The starting design was a 76-residue, three-helix minibinder modelled against universal stress protein E from Enterobacterales, possibly a single domain of it. All structures and binding outcomes described here came from computation rather than measurement.

Target sequence: MAMYQNMLVVIDPNQDDQPALRRAVYLHQRIGGKIKAFLPIYDFSYEMTTLLSPDERTAMRQGVISQRTAWIHEQAKYYLNAGVPIEIKVVWHNRPFEAIIQEVISGGHDLVLKMAHQHDRLEAGDFYANGLASVTQMPKPGVDGERPVVAGRRQGAGGGESRQ

Starting design: MTALQINILLIFAQILAKDIANPNVSPELRERKRRKLEEVARILREEDDDDGDDDESRMRKEALRNARLFVKQALR

Predicted structure:
């Protein structure tokens, strides 16, 4: 039984260092598999501002997606140059955890790796190194392959918060 | 503002500057877009400088510097 062959790494937009991606690359080197670096983006203030016309808002969303895609590529460039199969996907989505769940379903991901937000690092009560823990809220399990290992929570699709 | 919000303003400023430079834009539309760009410049100018030293503060400082530089040049 192949485990962790299709990893989803949720990118932390607030820092250049990506421990969850580093962990996914470590797993790839051990057991193979491919990685999708995924970032859902949304800003309510700019969605509701009167400063942007509808056409300007559409162009702004596309510009942000493009810029963030390039930024993630920069964070991953040494892994990509070494031949690690990393796909990058950035989406504009007003409910980031729902976007993660939808991506797990559509992409068939069997592991989600996500770094805890800096002020949320200890809330999960989990025991992994800083930013390496994965919290899944989905029927596809984390470590044991078939069951969710998310402390305190379970949902029908993937996603969730990282553990430290 | 967060680094993401500042980057959004920069991208909007870039879109505005491109539209202002487009010779096919009517004078009335060009002026409206210039006023929007001036408003972005005002928002960026009024933003407090960050004196923190963590990754989030560093990203915010760089974003703010880049955005202010761009808008200043675009409004020359």

The binder's first helix lay across the target's Asp43, Tyr46, Leu51, Leu52 and the helical stretch from Glu56 to Val64. Its second helix reached target Leu51 and Glu56, and its third touched the loop at target Asn14 and Gln15.

Trial 1 combined K33H and E56Y. Binder Lys33 had formed a salt bridge with target Glu56, while the binder's own Glu56 had rested against target Asn14. The pair ranked far worse than the start, which remained the working design. No reliable pose emerged, so the lost salt bridge and the bulky tyrosine were both possible causes.

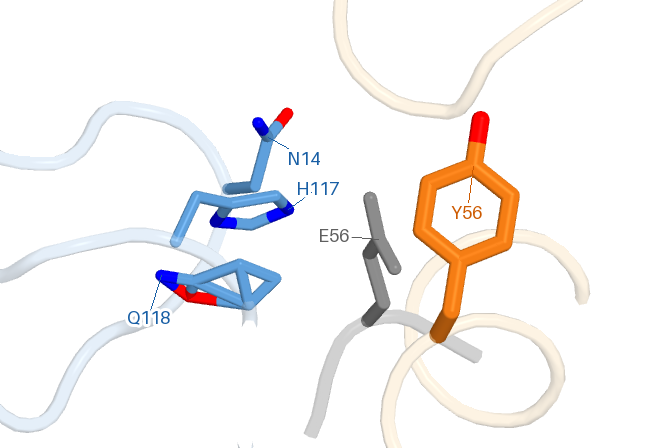
E56Y near target Asn14, His117 and Gln118, with the old side chain gray, the new one orange and target residues blue. Here and below, any dashes link polar atoms that lie close in one sampled model; the text follows the consensus of the predictions, so the two can differ.

Trial 2 made K36P, replacing a lysine that had touched target Leu51, hydrogen-bonded to its backbone and paired with target Glu56. The mutation was predicted to improve binding and entered the working design. Proline kept only the Leu51 contact, but the pose shifted. Binder Gln5 left target Asp43 and Tyr46, while binder Thr2 and Leu4 reached the target loop at Pro13 and Asn14, Leu4 through a backbone hydrogen bond as well as packing. The benefit probably came from this reseating.

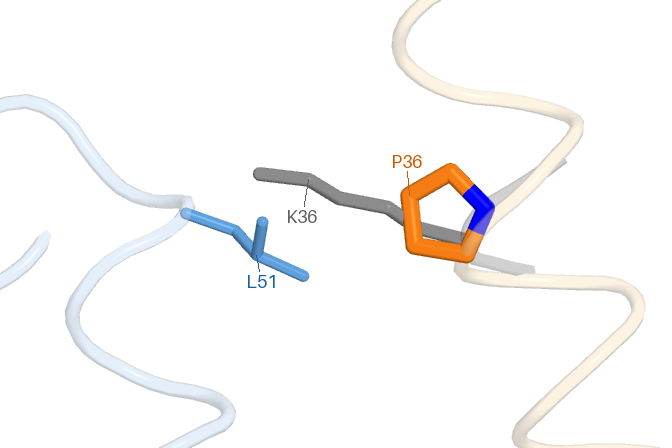
K36P beside target Leu51, with the old binder laid onto the new pose.

In trial 3, L4Y changed the leucine that now sat against target Pro13 and Arg68 and bonded through its backbone to Asn14. The result was a large predicted loss. Tyrosine lay against target Asp43, Gln67 and Arg68 instead, hydrogen-bonding to Asp43, and the pose moved again. The ring was probably too large for the leucine's place, pulling the start of the helix off the loop.

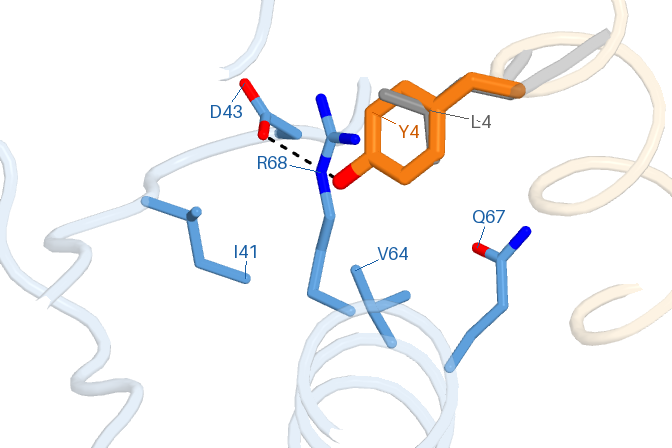
L4Y among target Ile41, Asp43, Val64, Gln67 and Arg68, with the old binder laid onto the new pose.

Trial 4 paired F12L with D55P. Binder Phe12 had contacted target Met48, Leu52 and Met60. Binder Asp55 had touched target Gln15 and bonded to the backbone of Asp16 and Asp17, close to Asp16's negative charge. Together the mutations were expected to hurt badly, and the variant could not be placed with confidence. Proline lacks both a polar side chain and a backbone NH, so it may have disrupted the loop contact, though its effect was not isolated.

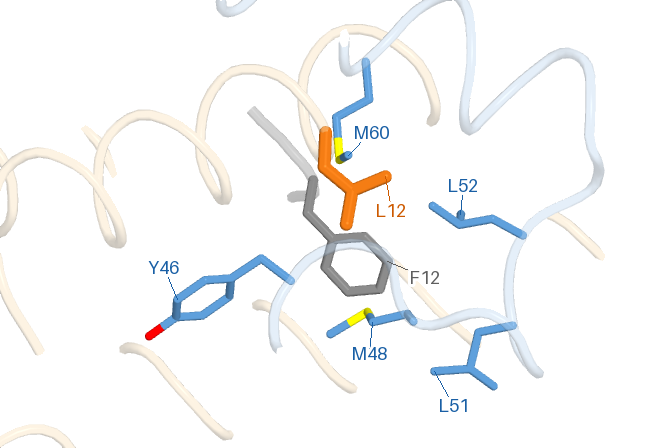
F12L near target Tyr46, Met48, Leu51, Leu52 and Met60.

L16A and E56S made up trial 5. Binder Leu16 had only grazed target Leu52, and binder Glu56 had leaned on target Asn14. This variant ranked worse and was dropped. Alanine had no steady contact, and serine just brushed target Asn14 and Gln15. Small gains elsewhere left the loss poorly explained by contacts.

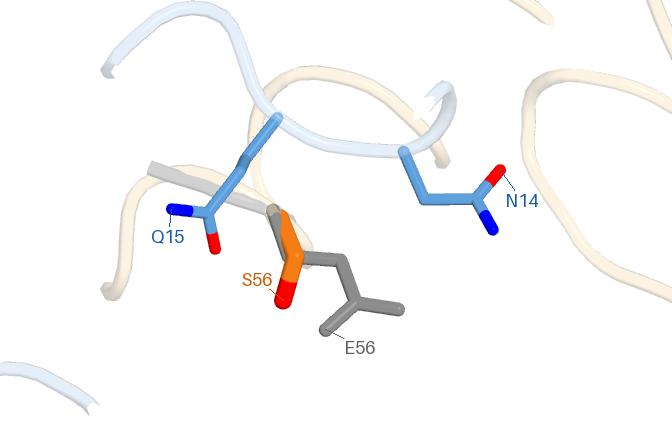
E56S beside target Asn14 and Gln15.

Trial 6 introduced K33R, at the salt bridge to target Glu56, and I43H, where isoleucine had met target Met48. Binding was predicted to be severely impaired, and no dependable pose was found. Arginine preserved the charge, so its different shape or the polar histidine in a hydrophobic spot may have been responsible.

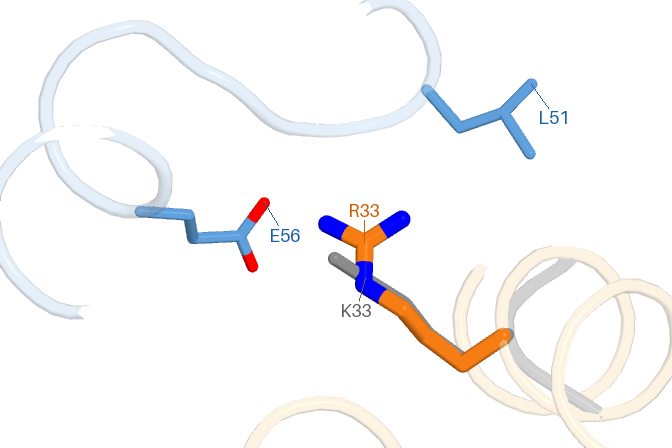
K33R near target Leu51 and Glu56, with the variant laid onto the earlier design's pose.

Trial 7 brought N7T and D55S. Binder Asn7 had scarcely reached target Gln67 and Arg68, while binder Asp55 had bonded to the backbone of target Asp16 and Asp17. A predicted gain carried both into the working design. Threonine settled against Gln67, and serine kept the backbone bonds without a negative charge. Both suited their surroundings, but neither could be credited alone.

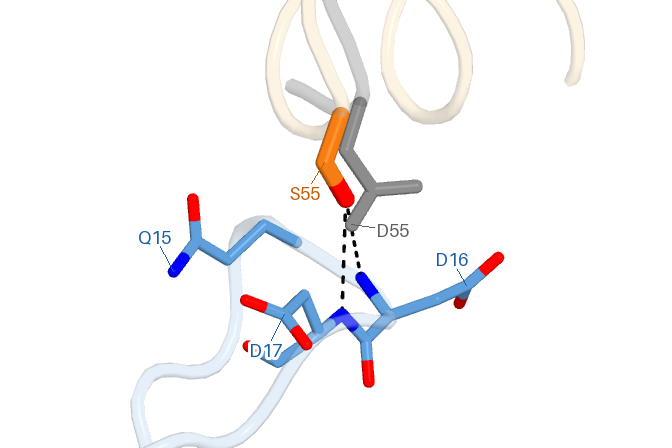
D55S beside target Gln15, Asp16 and Asp17.

Trial 8 tested I11N, where isoleucine had rested on target Met60 and Val64. It ranked about level with the working design and was not kept. Asparagine retained Val64 and hydrogen-bonded to target Gln67, suggesting that this position bordered polar surface and could accept either chemistry.

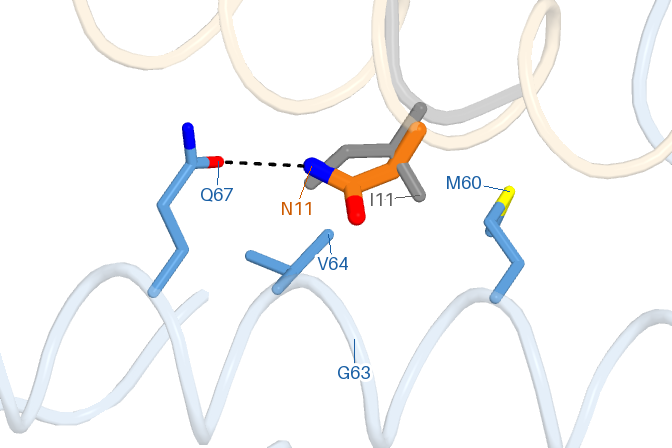
I11N near target Met60, Gly63, Val64 and Gln67.

Trial 9 joined L9Y and F12A. Binder Leu9 had no lasting target contact in this pose, whereas binder Phe12 lay against target Met48, Leu52 and Met60. The combination was expected to help and became the working design. Tyrosine spread over target Phe44, Met48 and Leu51, and alanine still touched Met48 and Leu52. Binder Leu16 and Glu39 also gained contacts with target Leu52 and Leu51, respectively. Less bulk at position 12 may have let the helix settle closer, although the mutations were not separated.

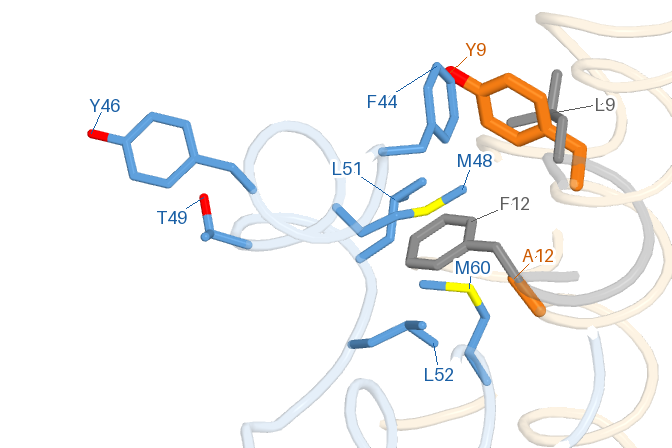
F12A and L9Y among target Phe44, Tyr46, Met48, Thr49, Leu51, Leu52 and Met60.

In trial 10, A3S and T7S altered an alanine whose backbone bonded to target Asn14 and a threonine now only skimming target Gln67. Predicted binding hardly changed, so neither was retained. Ser3 kept the backbone bond and Ser7 bonded to target Arg68, perhaps offsetting polar contacts lost at target Gln15 and Asp16.

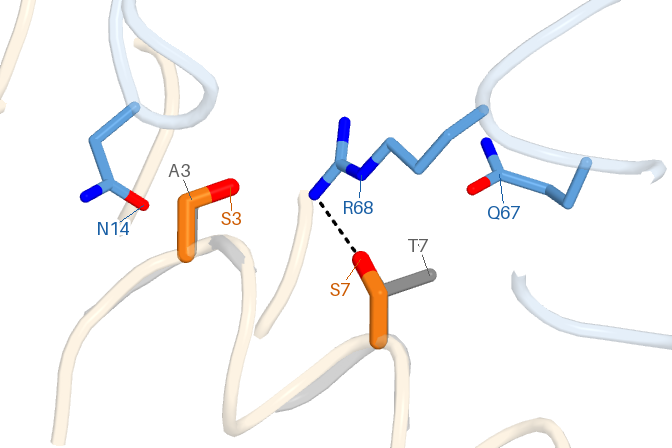
A3S and T7S near target Asn14, Gln67 and Arg68.

Trial 11, I15V, shortened a side chain lying on target Glu56, Ala59 and Met60. The ranking held steady and isoleucine stayed. Valine reached the same residues, so the extra carbon apparently added little.

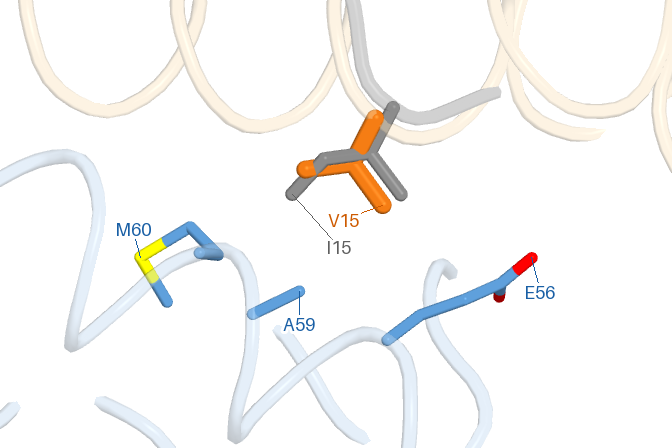
I15V against target Glu56, Ala59 and Met60.

Trial 12 combined S55D and E56I. Binder Ser55 had hydrogen-bonded to target Gln15 and Asp16, and binder Glu56 had by now formed a salt bridge with target Lys140. There was no clear predicted gain or loss, and the working design stood. Aspartate bonded to the loop backbone despite the nearby like charge, and isoleucine touched target Gln15. Neither a neutral position 55 nor the Lys140 bridge appeared essential.

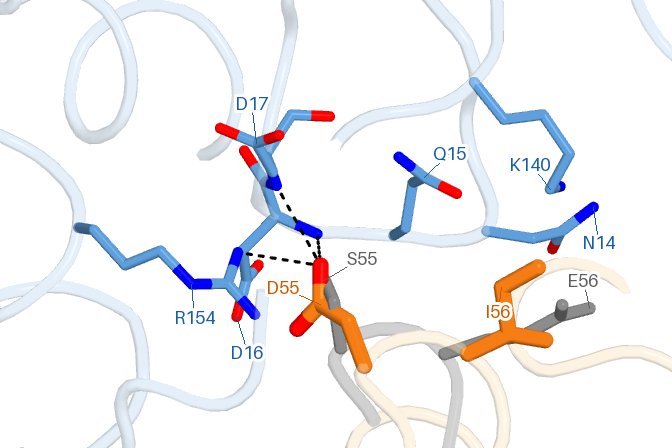
S55D and E56I near target Asn14, Gln15, Asp16, Asp17, Lys140 and Arg154.

L4P and I11R followed in trial 13. Binder Leu4 had nestled among target Pro13, Ile41 and Arg68 with its backbone bonded to Asn14, and binder Ile11 had covered target Met60, Val64 and Gln67. The variant ranked far worse. Arginine still lay on Met60 and Val64, but proline touched only Pro13 and Asn14, and the backbone bonds from binder positions 3 and 4 disappeared. Proline's missing NH made it the likelier cause, without excluding arginine.

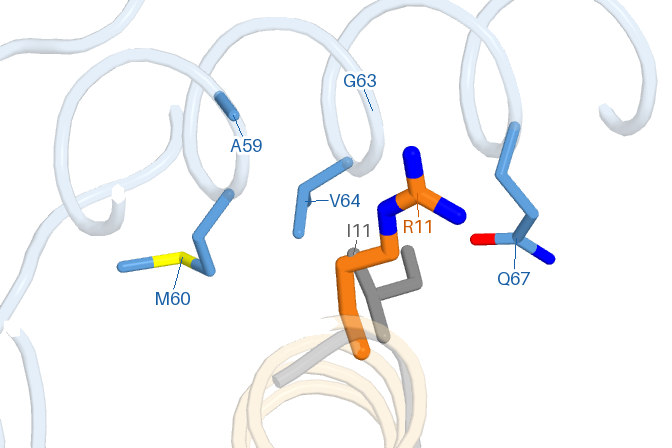
I11R near target Ala59, Met60, Gly63, Val64 and Gln67.

Trial 14 applied I11A, at the contact with target Met60, Val64 and Gln67, and D19S, at an aspartate close to the like-charged target Glu56. The pair was expected neither to help nor to hurt and was set aside. Both new residues made only faint contact. Lost packing and relieved repulsion may have cancelled, or both may have been minor.

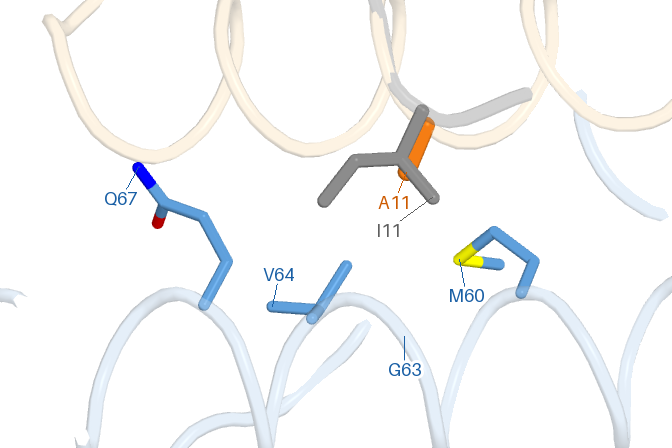
I11A near target Met60, Gly63, Val64 and Gln67.

Trial 15 made T2P and I11V, changing residues that had touched target Asn14 and the Met60, Val64 and Gln67 surface, respectively. Predicted binding was essentially unchanged, and neither mutation was adopted. Proline kept Asn14, probably fitting because position 2 preceded the helix, while valine contacted target Met60, Gly63 and Val64.

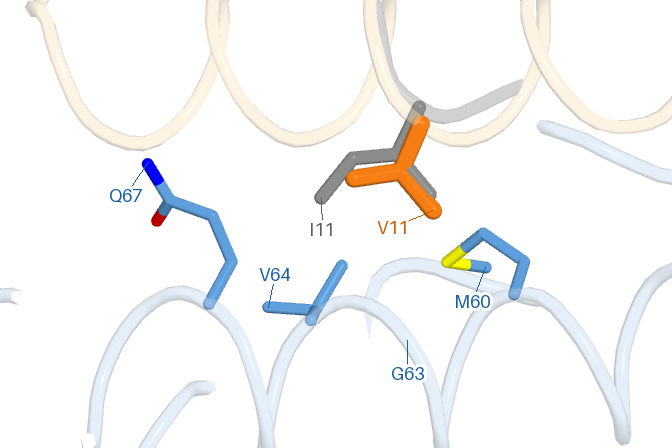
I11V against target Met60, Gly63, Val64 and Gln67.

Trial 16 tested A3T alone, at an alanine bonded through its backbone to target Asn14. It ranked much the same, leaving alanine in place. Threonine kept the bond and added packing on Asn14, but binder Ser55 and Arg58 lost their links to target Asp16, possibly an even trade.

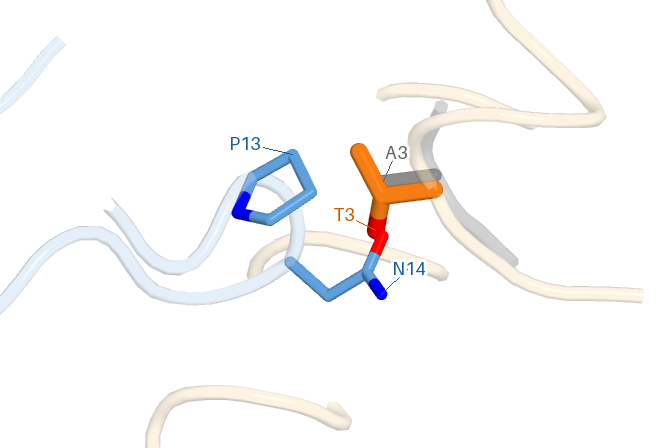
A3T beside target Pro13 and Asn14.

Trial 17 paired I15F with E56D. Binder Ile15 had lain on target Glu56, Ala59 and Met60, and binder Glu56 had paired with target Lys140. The mutations were predicted to impair binding sharply. Phenylalanine kept only Ala59 and Met60, while aspartate held the salt bridge but approached the negative target Asp12. Either an oversized ring or charge repulsion could have accounted for the loss.

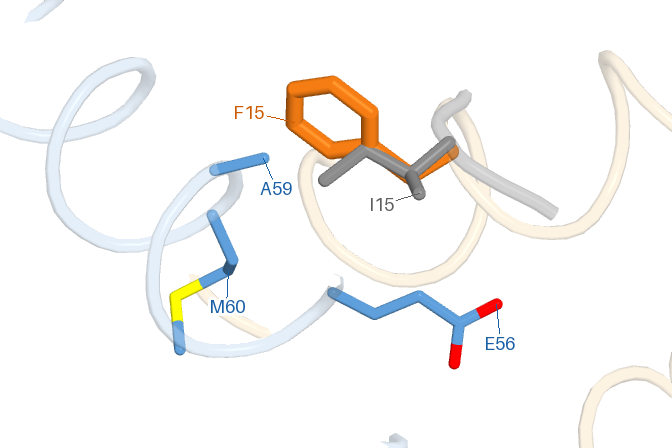
I15F near target Glu56, Ala59 and Met60.

Trial 18 introduced T2S and Y9L. Binder Thr2 had touched target Asn14, and binder Tyr9 had spanned target Phe44, Met48 and Leu51. The ranking barely moved, and the working design was retained. Serine only grazed Asn14 and leucine kept just Met48. The tyrosine thus seemed dispensable, hinting that F12A had supplied much of the predicted gain in trial 9.

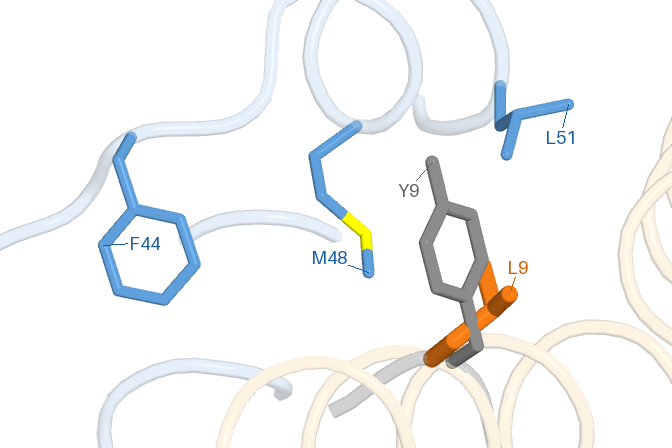
Y9L near target Phe44, Met48 and Leu51.

The best design overall was the one from trial 9, carrying N7T, L9Y, F12A, K36P and D55S. It ranked far better than the start, with a confidently predicted interface.

Final design: MTALQITIYLIAAQILAKDIANPNVSPELRERKRRPLEEVARILREEDDDDGDDSESRMRKEALRNARLFVKQALR

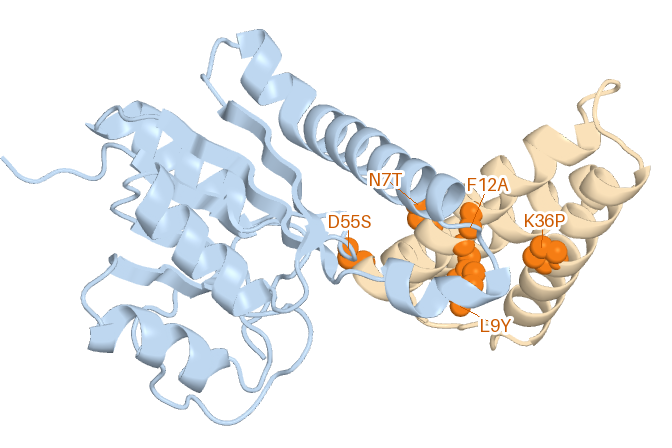
The whole final complex, with the target pale blue, the binder pale orange and side chains that differ from the start as orange spheres.

The predictions favored a binder that covered the target's hydrophobic face at Phe44, Met48, Leu51, Leu52, Met60 and Val64 while holding the loop from Pro13 to Asp16. At the loop, they favored binder Leu4, backbone bonds from positions 3 and 4 to target Asn14, and a small hydrogen-bonding residue at position 55, with binder Arg58 and Met59 alongside. On the face, the favored arrangement had aliphatic residues at binder positions 8, 15 and 16, alanine at 12, tyrosine or leucine at 9, and proline at 36 against target Leu51. Binder Lys33, facing target Glu56, looked worth keeping, though it was never changed alone. Binder positions 2, 3, 7 and 11 tolerated several small or medium side chains. The clearest thing to avoid was tyrosine at position 4. Proline at 4 or 55, arginine at 11, phenylalanine at 15, histidine at 43 and tyrosine or aspartate at 56 also warranted caution, although each appeared only in a pair with a large predicted loss.